User: How does a binder grip a small, acidic protein at a site that mixes charged side chains, leucines and exposed loop backbone? The target is the acyl carrier protein of Eubacterium cellulosolvens, and the binder is a nanobody.

Target: MLDTLQKIVAEILRLDYREVLPESTFFCDLGADSLDLYQIMIRVGEQFHIAISSEEFERVTTVSDVVDLIQKEVN

Starting nanobody: QVQLQESGGGLVQAGGSLRLSCAASGNIYRILLMGWYRQAPGKEREFVASINSSGSTAYADSVKGRFTISRDNAKNTVYLQMNSLKPEDTAVYYCAVRARLRDDSGSSYLYWGQGTQVTVSS

Predicted complex (target, then binder):
Amino acid sequence: MLDTLQKIVAEILRLDYREVLPESTFFCDLGADSLDLYQIMIRVGEQFHIAISSEEFERVTTVSDVVDLIQKEVN
Amino acid sequence: QVQLQESGGGLVQAGGSLRLSCAASGNIYRILLMGWYRQAPGKEREFVASINSSGSTAYADSVKGRFTISRDNAKNTVYLQMNSLKPEDTAVYYCAVRARLRDDSGSSYLYWGQGTQVTVSS
Repeated sequence: MLDTLQKIVAEILRLDYREVLPESTFFCDLGADSLDLYQIMIRVGEQFHIAISSEEFERVTTVSDVVDLIQKEVN
Repeated sequence: QVQLQESGGGLVQAGGSLRLSCAASGNIYRILLMGWYRQAPGKEREFVASINSSGSTAYADSVKGRFTISRDNAKNTVYLQMNSLKPEDTAVYYCAVRARLRDDSGSSYLYWGQGTQVTVSS
């Protein structure tokens, strides 16, 4: 699941997936703006078949925050 | 805008070492990522290594243990120490920098160097 998330993030931000670390912050480390993060989260919802609330979206700061959201919906 | 100055390439025997440098200058608010890509004749450009502003690094599997990336934030310069070089490492090496600019700090931009040739003879 992390590998798939890394590839989604890398595609949208035009990075290599190996540059996308669990501790990476979207804004400061990876250079995302708000639209980039929105596009990432849409793709995540589609890929993993999950609904992400606006409250959950607003709390996302790091790649690991997204991993936690995906795992929460599995459980 | 951002200008990248690469140096340190050349011809070296297999098993040898080279150190690449890339200095960034221009209208920079903050450098987020610095890294290296390479392209051999007839191949697509491939990722080699990167380092973020916190010092976290990433490497392609083919260079792990042989190459070390580092950066000097005071000089806006990234280095690639290449040890145990193989003929397969022969390529043009490109510096890549992702930065936010002073006149548009909300967006980040990716800049590429001109490339420096590394040739490893057997």

Model: Polar groups give up water on binding, so they need well-placed partners, and the shapes must fit too. All the structures here, and every gain, loss or tie, are computed estimates rather than measurements. Numbering is sequential along each chain and follows no antibody scheme.

At the start, binder Y37 and S50 hydrogen-bond to target E19, while framework F47 rests against target D16, R18 and E19. From CDR3, binder R98, R100 and S108 bond to the target's backbone. Each candidate is compared with the working design, the best so far.

User: What does L32→N do? This CDR1 leucine only grazes target F27, C28, D29 and G31.

Model: Predicted affinity is essentially unchanged, so the working design stays. The asparagine bonds to the backbone of target F27 and C28, and binder R30, N52 and S53 gain contacts. However, binder R98 and R100 lose backbone bonds, which may cancel the benefit.

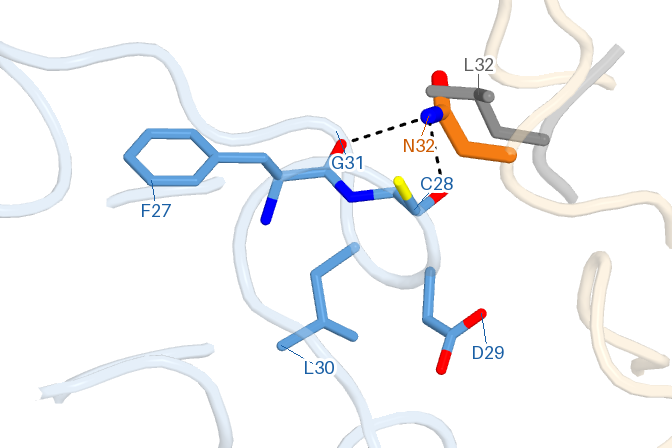
Binder L32→N beside target F27 to G31, with the old side chain gray, the new one orange and target residues blue. Here and below, any dashes link polar atoms that lie close in one sampled model; the discussion ignores those that don't recur across predictions.

User: In CDR2, N52 makes only faint contact with target D29. What about N52→W?

Model: Predicted affinity falls sharply, and no reliable bound arrangement emerges. The indole is probably too bulky here, though without a trustworthy structure that is only an inference.

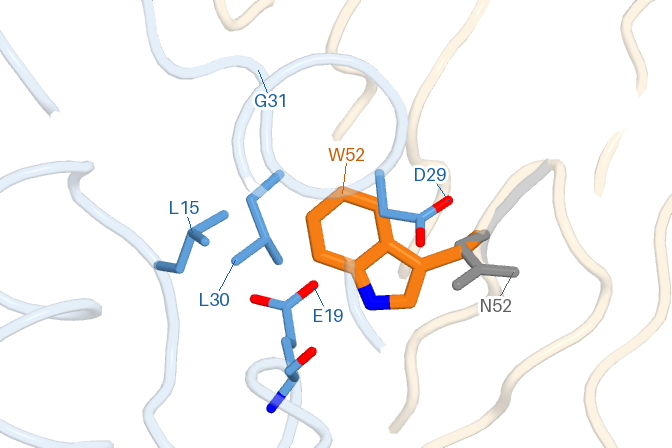
Binder N52→W, laid onto the earlier design's pose, near target L15, E19 and D29.

User: Binder L33, in CDR1, brushes target L15, E19 and D29. How does L33→H fare?

Model: It decreases predicted affinity. Histidine sits against target L15 but gains no hydrogen bond, so a polar ring may suit this nonpolar neighbor less well than leucine does.

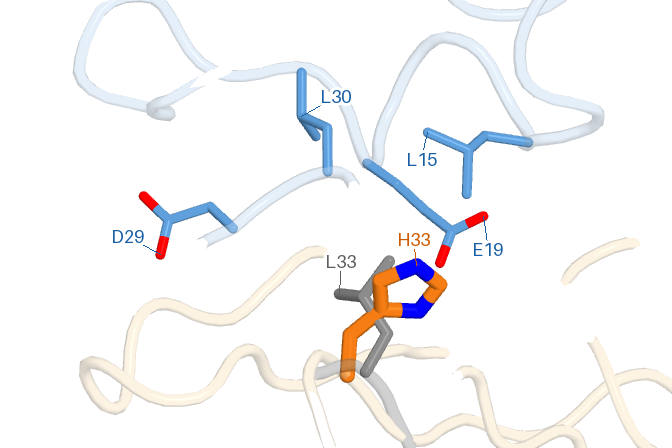
Binder L33→H with target L15, E19, D29 and L30.

User: Binder R98 bonds to the backbone of target L13 and R14. What happens with R98→Y?

Model: There is a large decrease in predicted affinity, and the complex cannot be placed with confidence. Arginine offers several hydrogen-bond donors to backbone carbonyls from a long, flexible arm. A rigid ring with one hydroxyl probably cannot stand in for that.

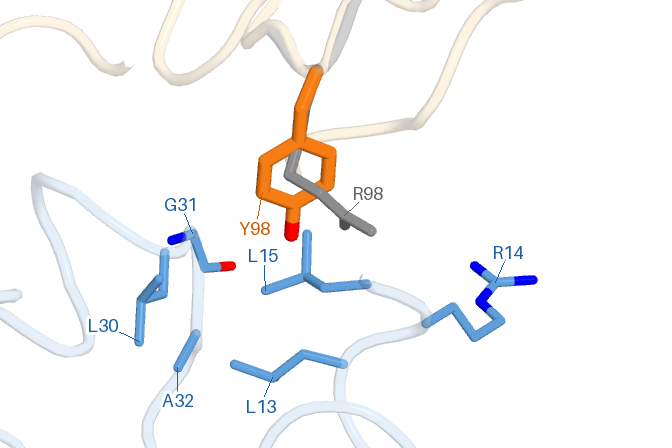
Binder R98→Y, overlaid on the earlier design's pose, with target L13 to L15 and L30 to A32.

User: Nearby, binder R100 bonds to the backbone of target F27, G31 and A32, and lies against F27 and G31. And R100→V?

Model: Predicted affinity falls steeply, leaving the binding mode uncertain. Valine is short and has no side-chain donors, so it presumably cannot hold that loop.

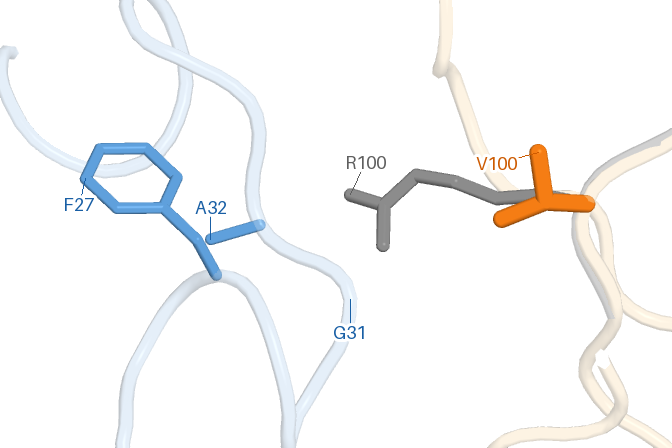
Binder R100→V with target F27, G31 and A32.

User: Does R100→M, replacing the same backbone-bonding arginine, behave differently?

Model: No, predicted affinity again decreases greatly, with no dependable structure. Methionine restores much of the length, so the two replacements together suggest that this design needs arginine's donors or charge as well as its reach.

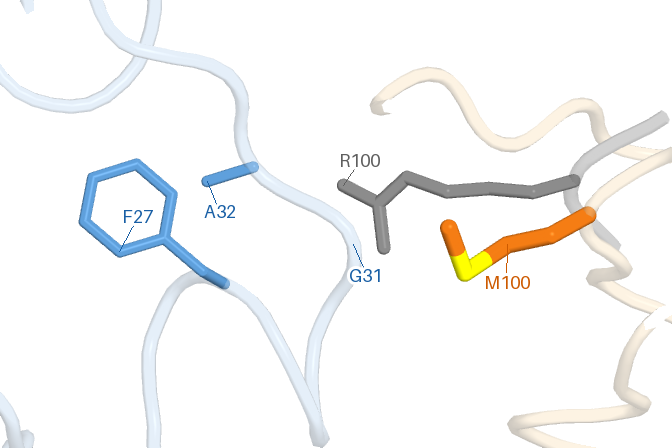
Binder R100→M with target F27, G31 and A32.

User: Binder S50, in CDR2, both touches and hydrogen-bonds to target E19. What comes of S50→H?

Model: A large fall in predicted affinity, with no convincing docked position. Histidine can donate a hydrogen bond, but its ring probably crowds the space where the glutamate meets binder Y37 and F47.

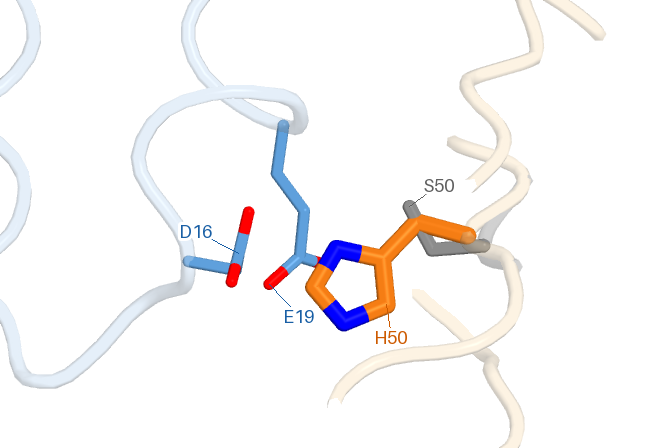
Binder S50→H, laid onto the earlier design's pose, with target D16 and E19.

User: Back at binder N52, with its light touch on target D29, what about N52→L?

Model: Predicted affinity decreases sharply. Leucine packs against D29, but binder S50 loses its bond to target E19, binder A58 leaves target R18, and binder R100 loses its bond to target G31. Since both leucine and tryptophan fare badly, the position seems to prefer a compact polar group beside the aspartate.

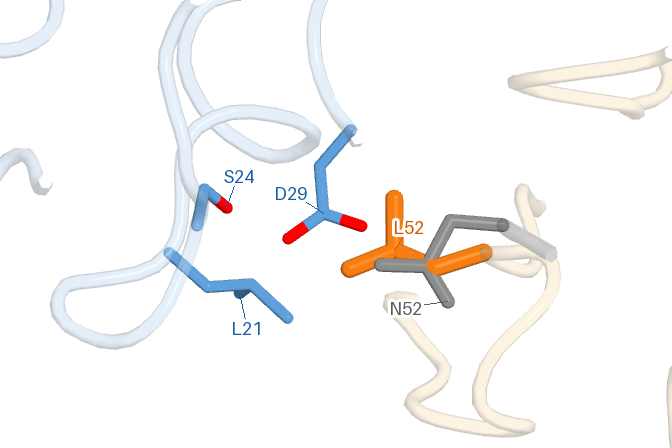
Binder N52→L with target L21, S24 and D29.

User: Binder S56, also in CDR2, just skims target L21 and E23. How does S56→A compare?

Model: Predicted affinity holds steady, and the serine is kept. Alanine still grazes L21, so the hydroxyl appears to contribute little in this design.

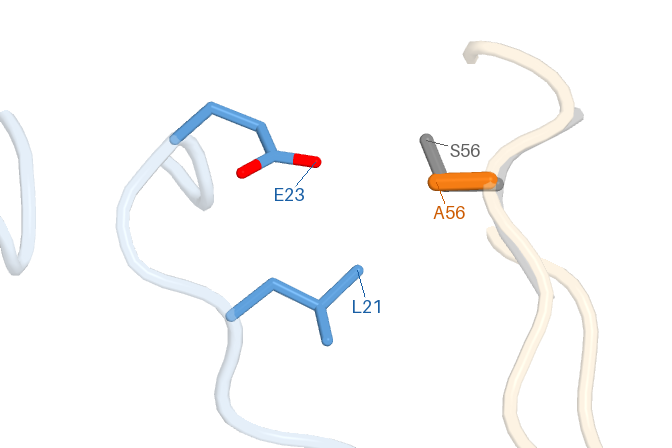
Binder S56→A with target L21 and E23.

User: In CDR3, L110 has only a glancing contact with target R14. What does L110→N do?

Model: Predicted affinity rises, and this candidate becomes the working design. The asparagine bonds to the backbone of target L13 and R14. Binder Y37 gains a backbone bond to target D16, and binder R98 trades its bond to target R14 for bonds to target L30 and G31, while binder R100 lets go of its G31 bond. The amide probably satisfies backbone groups that leucine cannot, freeing R98 to bridge two stretches of the target.

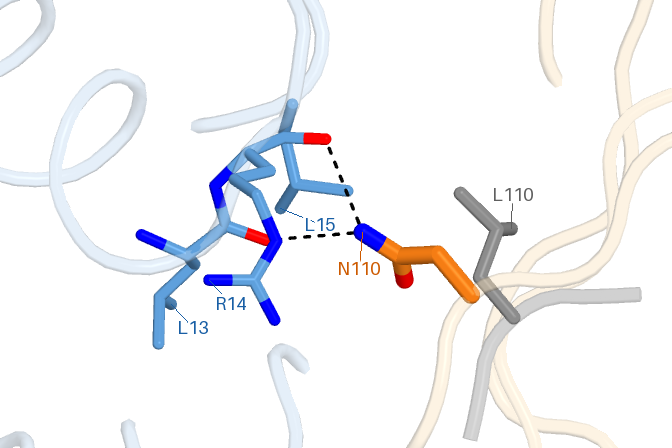
Binder L110→N with target L13, R14 and L15.

User: With N110 in place, what about S50→T, at the serine bonded to target E19?

Model: Predicted affinity falls. Threonine keeps the bond and the packing, and binder Y37 now leans on target D16, but binder R98 comes close to the like charge of target R14. The extra methyl may nudge the interface into a less favorable fit.

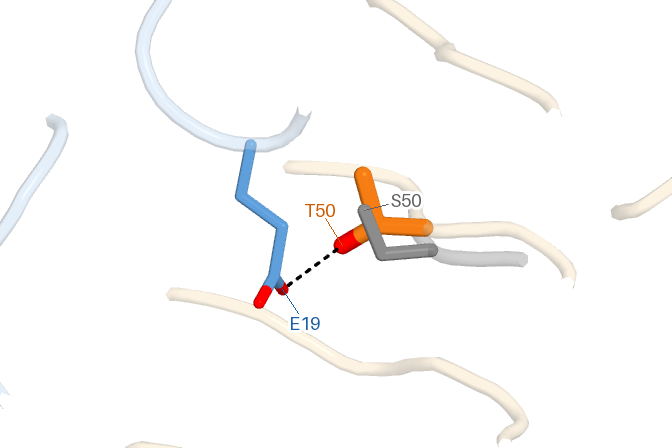
Binder S50→T with target E19.

User: And S50→Q, at that same partner of target E19?

Model: Here the decrease in predicted affinity is large, and the complex has no reliable geometry. Histidine, threonine and glutamine can all donate hydrogen bonds, yet all do worse than serine, the smallest of them by the least. That points to limited space.

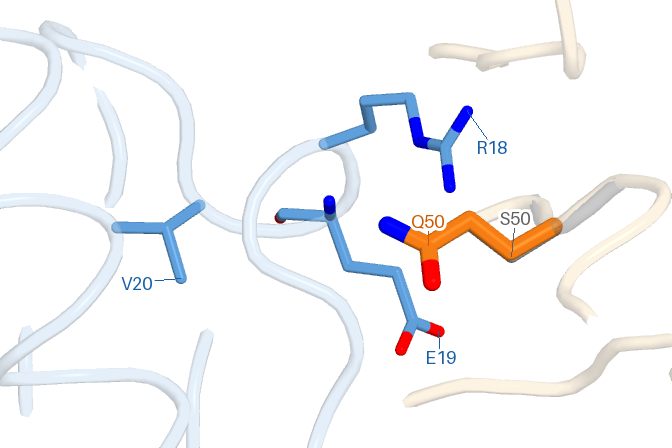
Binder S50→Q, overlaid on the earlier design's pose, with target R18, E19 and V20.

User: In the working design, binder L33 rests against target L15. What is the effect of L33→R?

Model: Predicted affinity falls a long way. Arginine keeps the L15 contact and forms a salt bridge with target E19, while binder A58 loses touch with target R18. The salt bridge may not repay the cost of burying a charge beside a leucine. As with histidine, a more polar side chain does worse here.

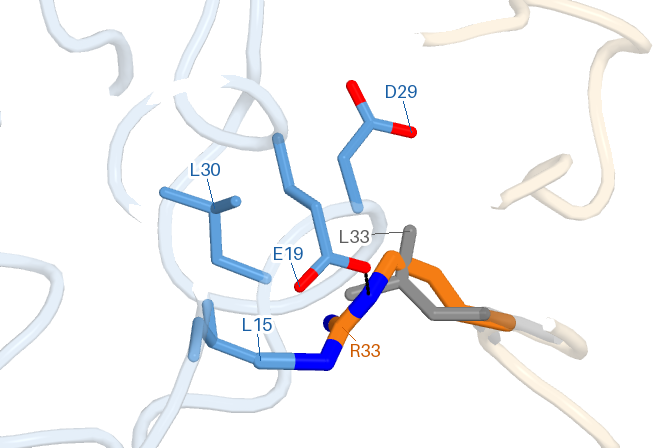
Binder L33→R with target L15, E19, D29 and L30.

User: Binder A58, in CDR2, sits against target R18. How does A58→E turn out?

Model: It sharply decreases predicted affinity, and no credible pose is found. Glutamate could in principle pair with R18, but it may be too large for the gap, and it brings negative charge near target E19.

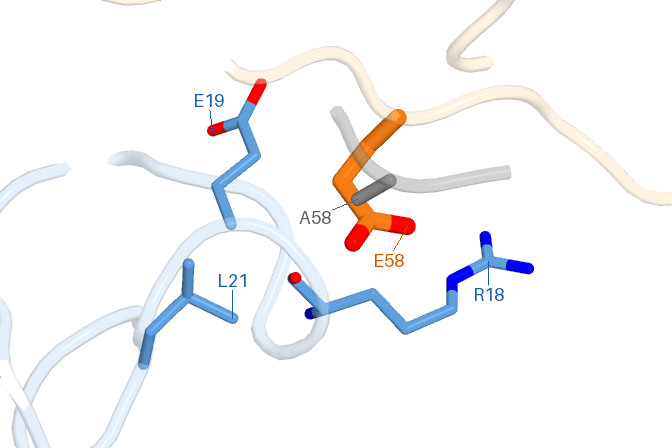
Binder A58→E with target R18, E19 and L21.

User: What about A58→Y, at the same contact with target R18?

Model: Again predicted affinity falls heavily, with the binder's placement unresolved. A charged and a neutral replacement both fare badly, so size is the simpler explanation: alanine probably allows a close approach.

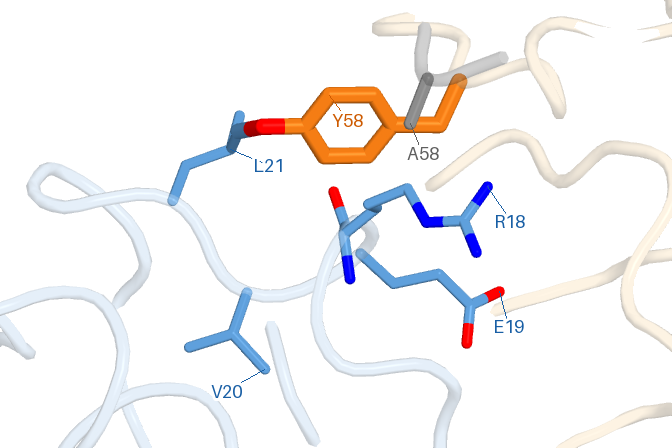
Binder A58→Y with target R18, E19, V20 and L21.

User: Binder N110 bonds to the backbone of target L13 and R14. What happens with N110→R?

Model: Predicted affinity decreases. Arginine gives up those bonds for a salt bridge with target E19. Binder R100 regains its bond to target G31, but binder Y37 and R98 lose backbone bonds to target D16 and L30, and binder A58 leaves target R18. The short amide seems to fit the backbone network better than either leucine or a long, charged arm.

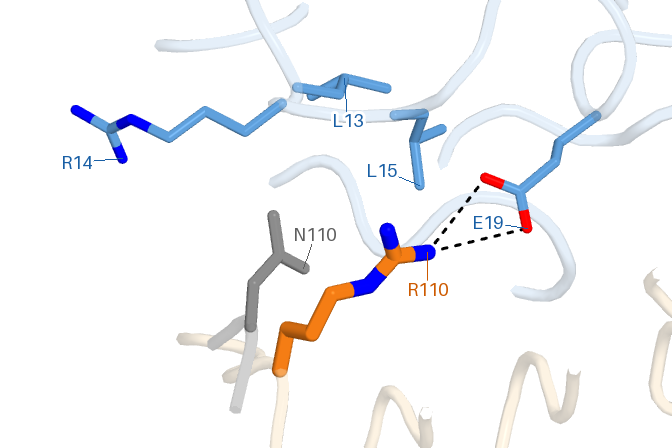
Binder N110→R with target L13, R14, L15 and E19.

User: Binder S56 now only brushes target L21. What does S56→D change?

Model: Predicted affinity neither rises nor falls appreciably, so the serine stays. Aspartate packs against L21 without an evident benefit. With alanine also neutral, this position seems tolerant, at least of small side chains.

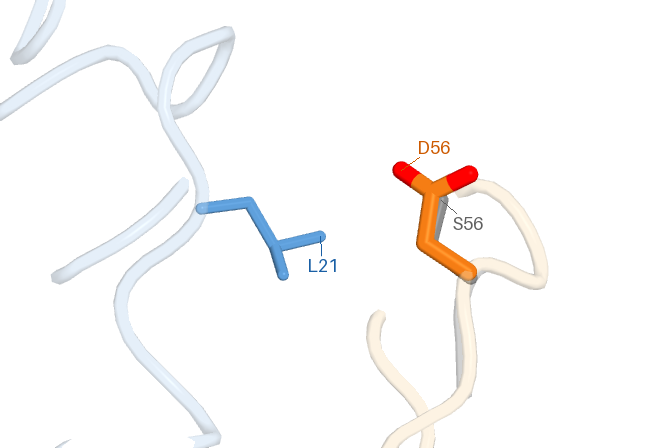
Binder S56→D with target L21.

User: What about L32→N on the design that carries N110? Here the leucine lightly touches target C28, D29, L30 and G31.

Model: Predicted affinity increases, and the replacement joins the working design. The asparagine bonds to the backbone of target C28 and lies against L30 and G31. Binder R30, Y37 and N52 gain packing on target C28, D16 and D29, respectively, while binder A58 leaves target R18 and binder R100 leaves target F27.

The same replacement is neutral in the starting design, where it costs binder R98 a backbone bond. With N110 present, R98 keeps its bonds, which may explain why the new contact now pays off.

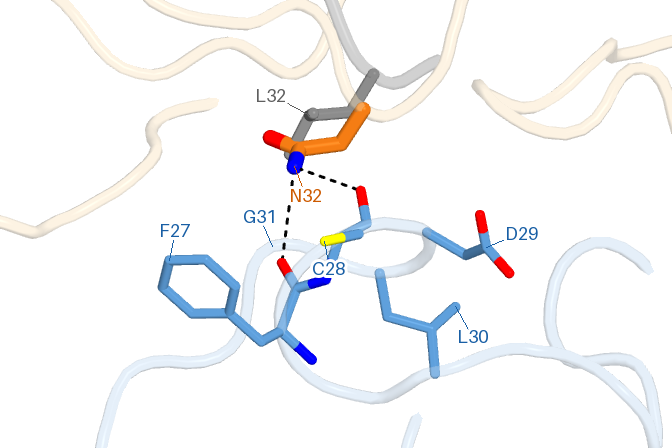
Binder L32→N, in the design carrying N110, with target F27 to G31.

User: Which design is best overall?

Model: The one carrying L110→N and L32→N. Its predicted affinity is far higher than that of the starting nanobody, and its interface is modelled with confidence, though whether it really binds is unknown.

Final nanobody: QVQLQESGGGLVQAGGSLRLSCAASGNIYRINLMGWYRQAPGKEREFVASINSSGSTAYADSVKGRFTISRDNAKNTVYLQMNSLKPEDTAVYYCAVRARLRDDSGSSYNYWGQGTQVTVSS

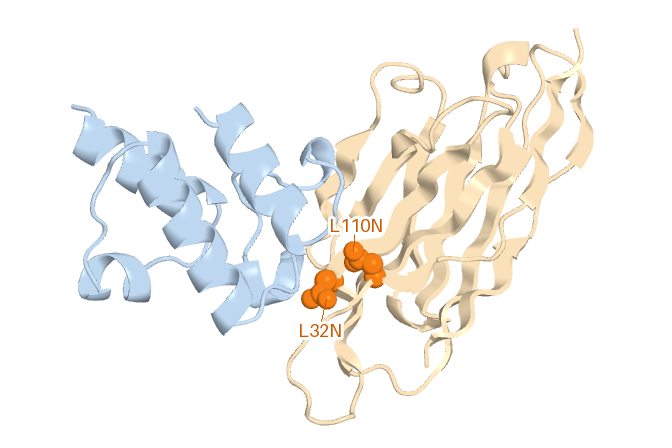
The whole final complex, with the target pale blue, the binder pale orange and the side chains that differ from the start as orange spheres.

User: So what does this target want from a binder?

Model: The predictions favor hydrogen bonds to two stretches of target backbone, L13 to D16 and C28 to G31. Asparagines at binder 110 and 32 each serve one stretch, and binder R98 spans both. Binder R100 resists nonpolar replacement in the starting design, but it has no evident contact in the final complex, so its role there is uncertain.

Around target E19, they favor a snug fit: serine at binder 50 and alanine at 58, alongside framework Y37 and F47, which make contacts but are never varied. Binder 33 does best as a leucine against target L15. Binder 52 does best as a compact, polar asparagine beside target D29, which also takes bonds from binder S53 and S54. Binder 56 tolerates small alternatives.

The predictions argue against extra bulk at binder 50 and 58, hydrophobic side chains at 52, and removing the CDR3 arginines. They also disfavor reaching for target E19 with arginine at binder 33 or 110: both form the salt bridge, and in both cases predicted affinity falls.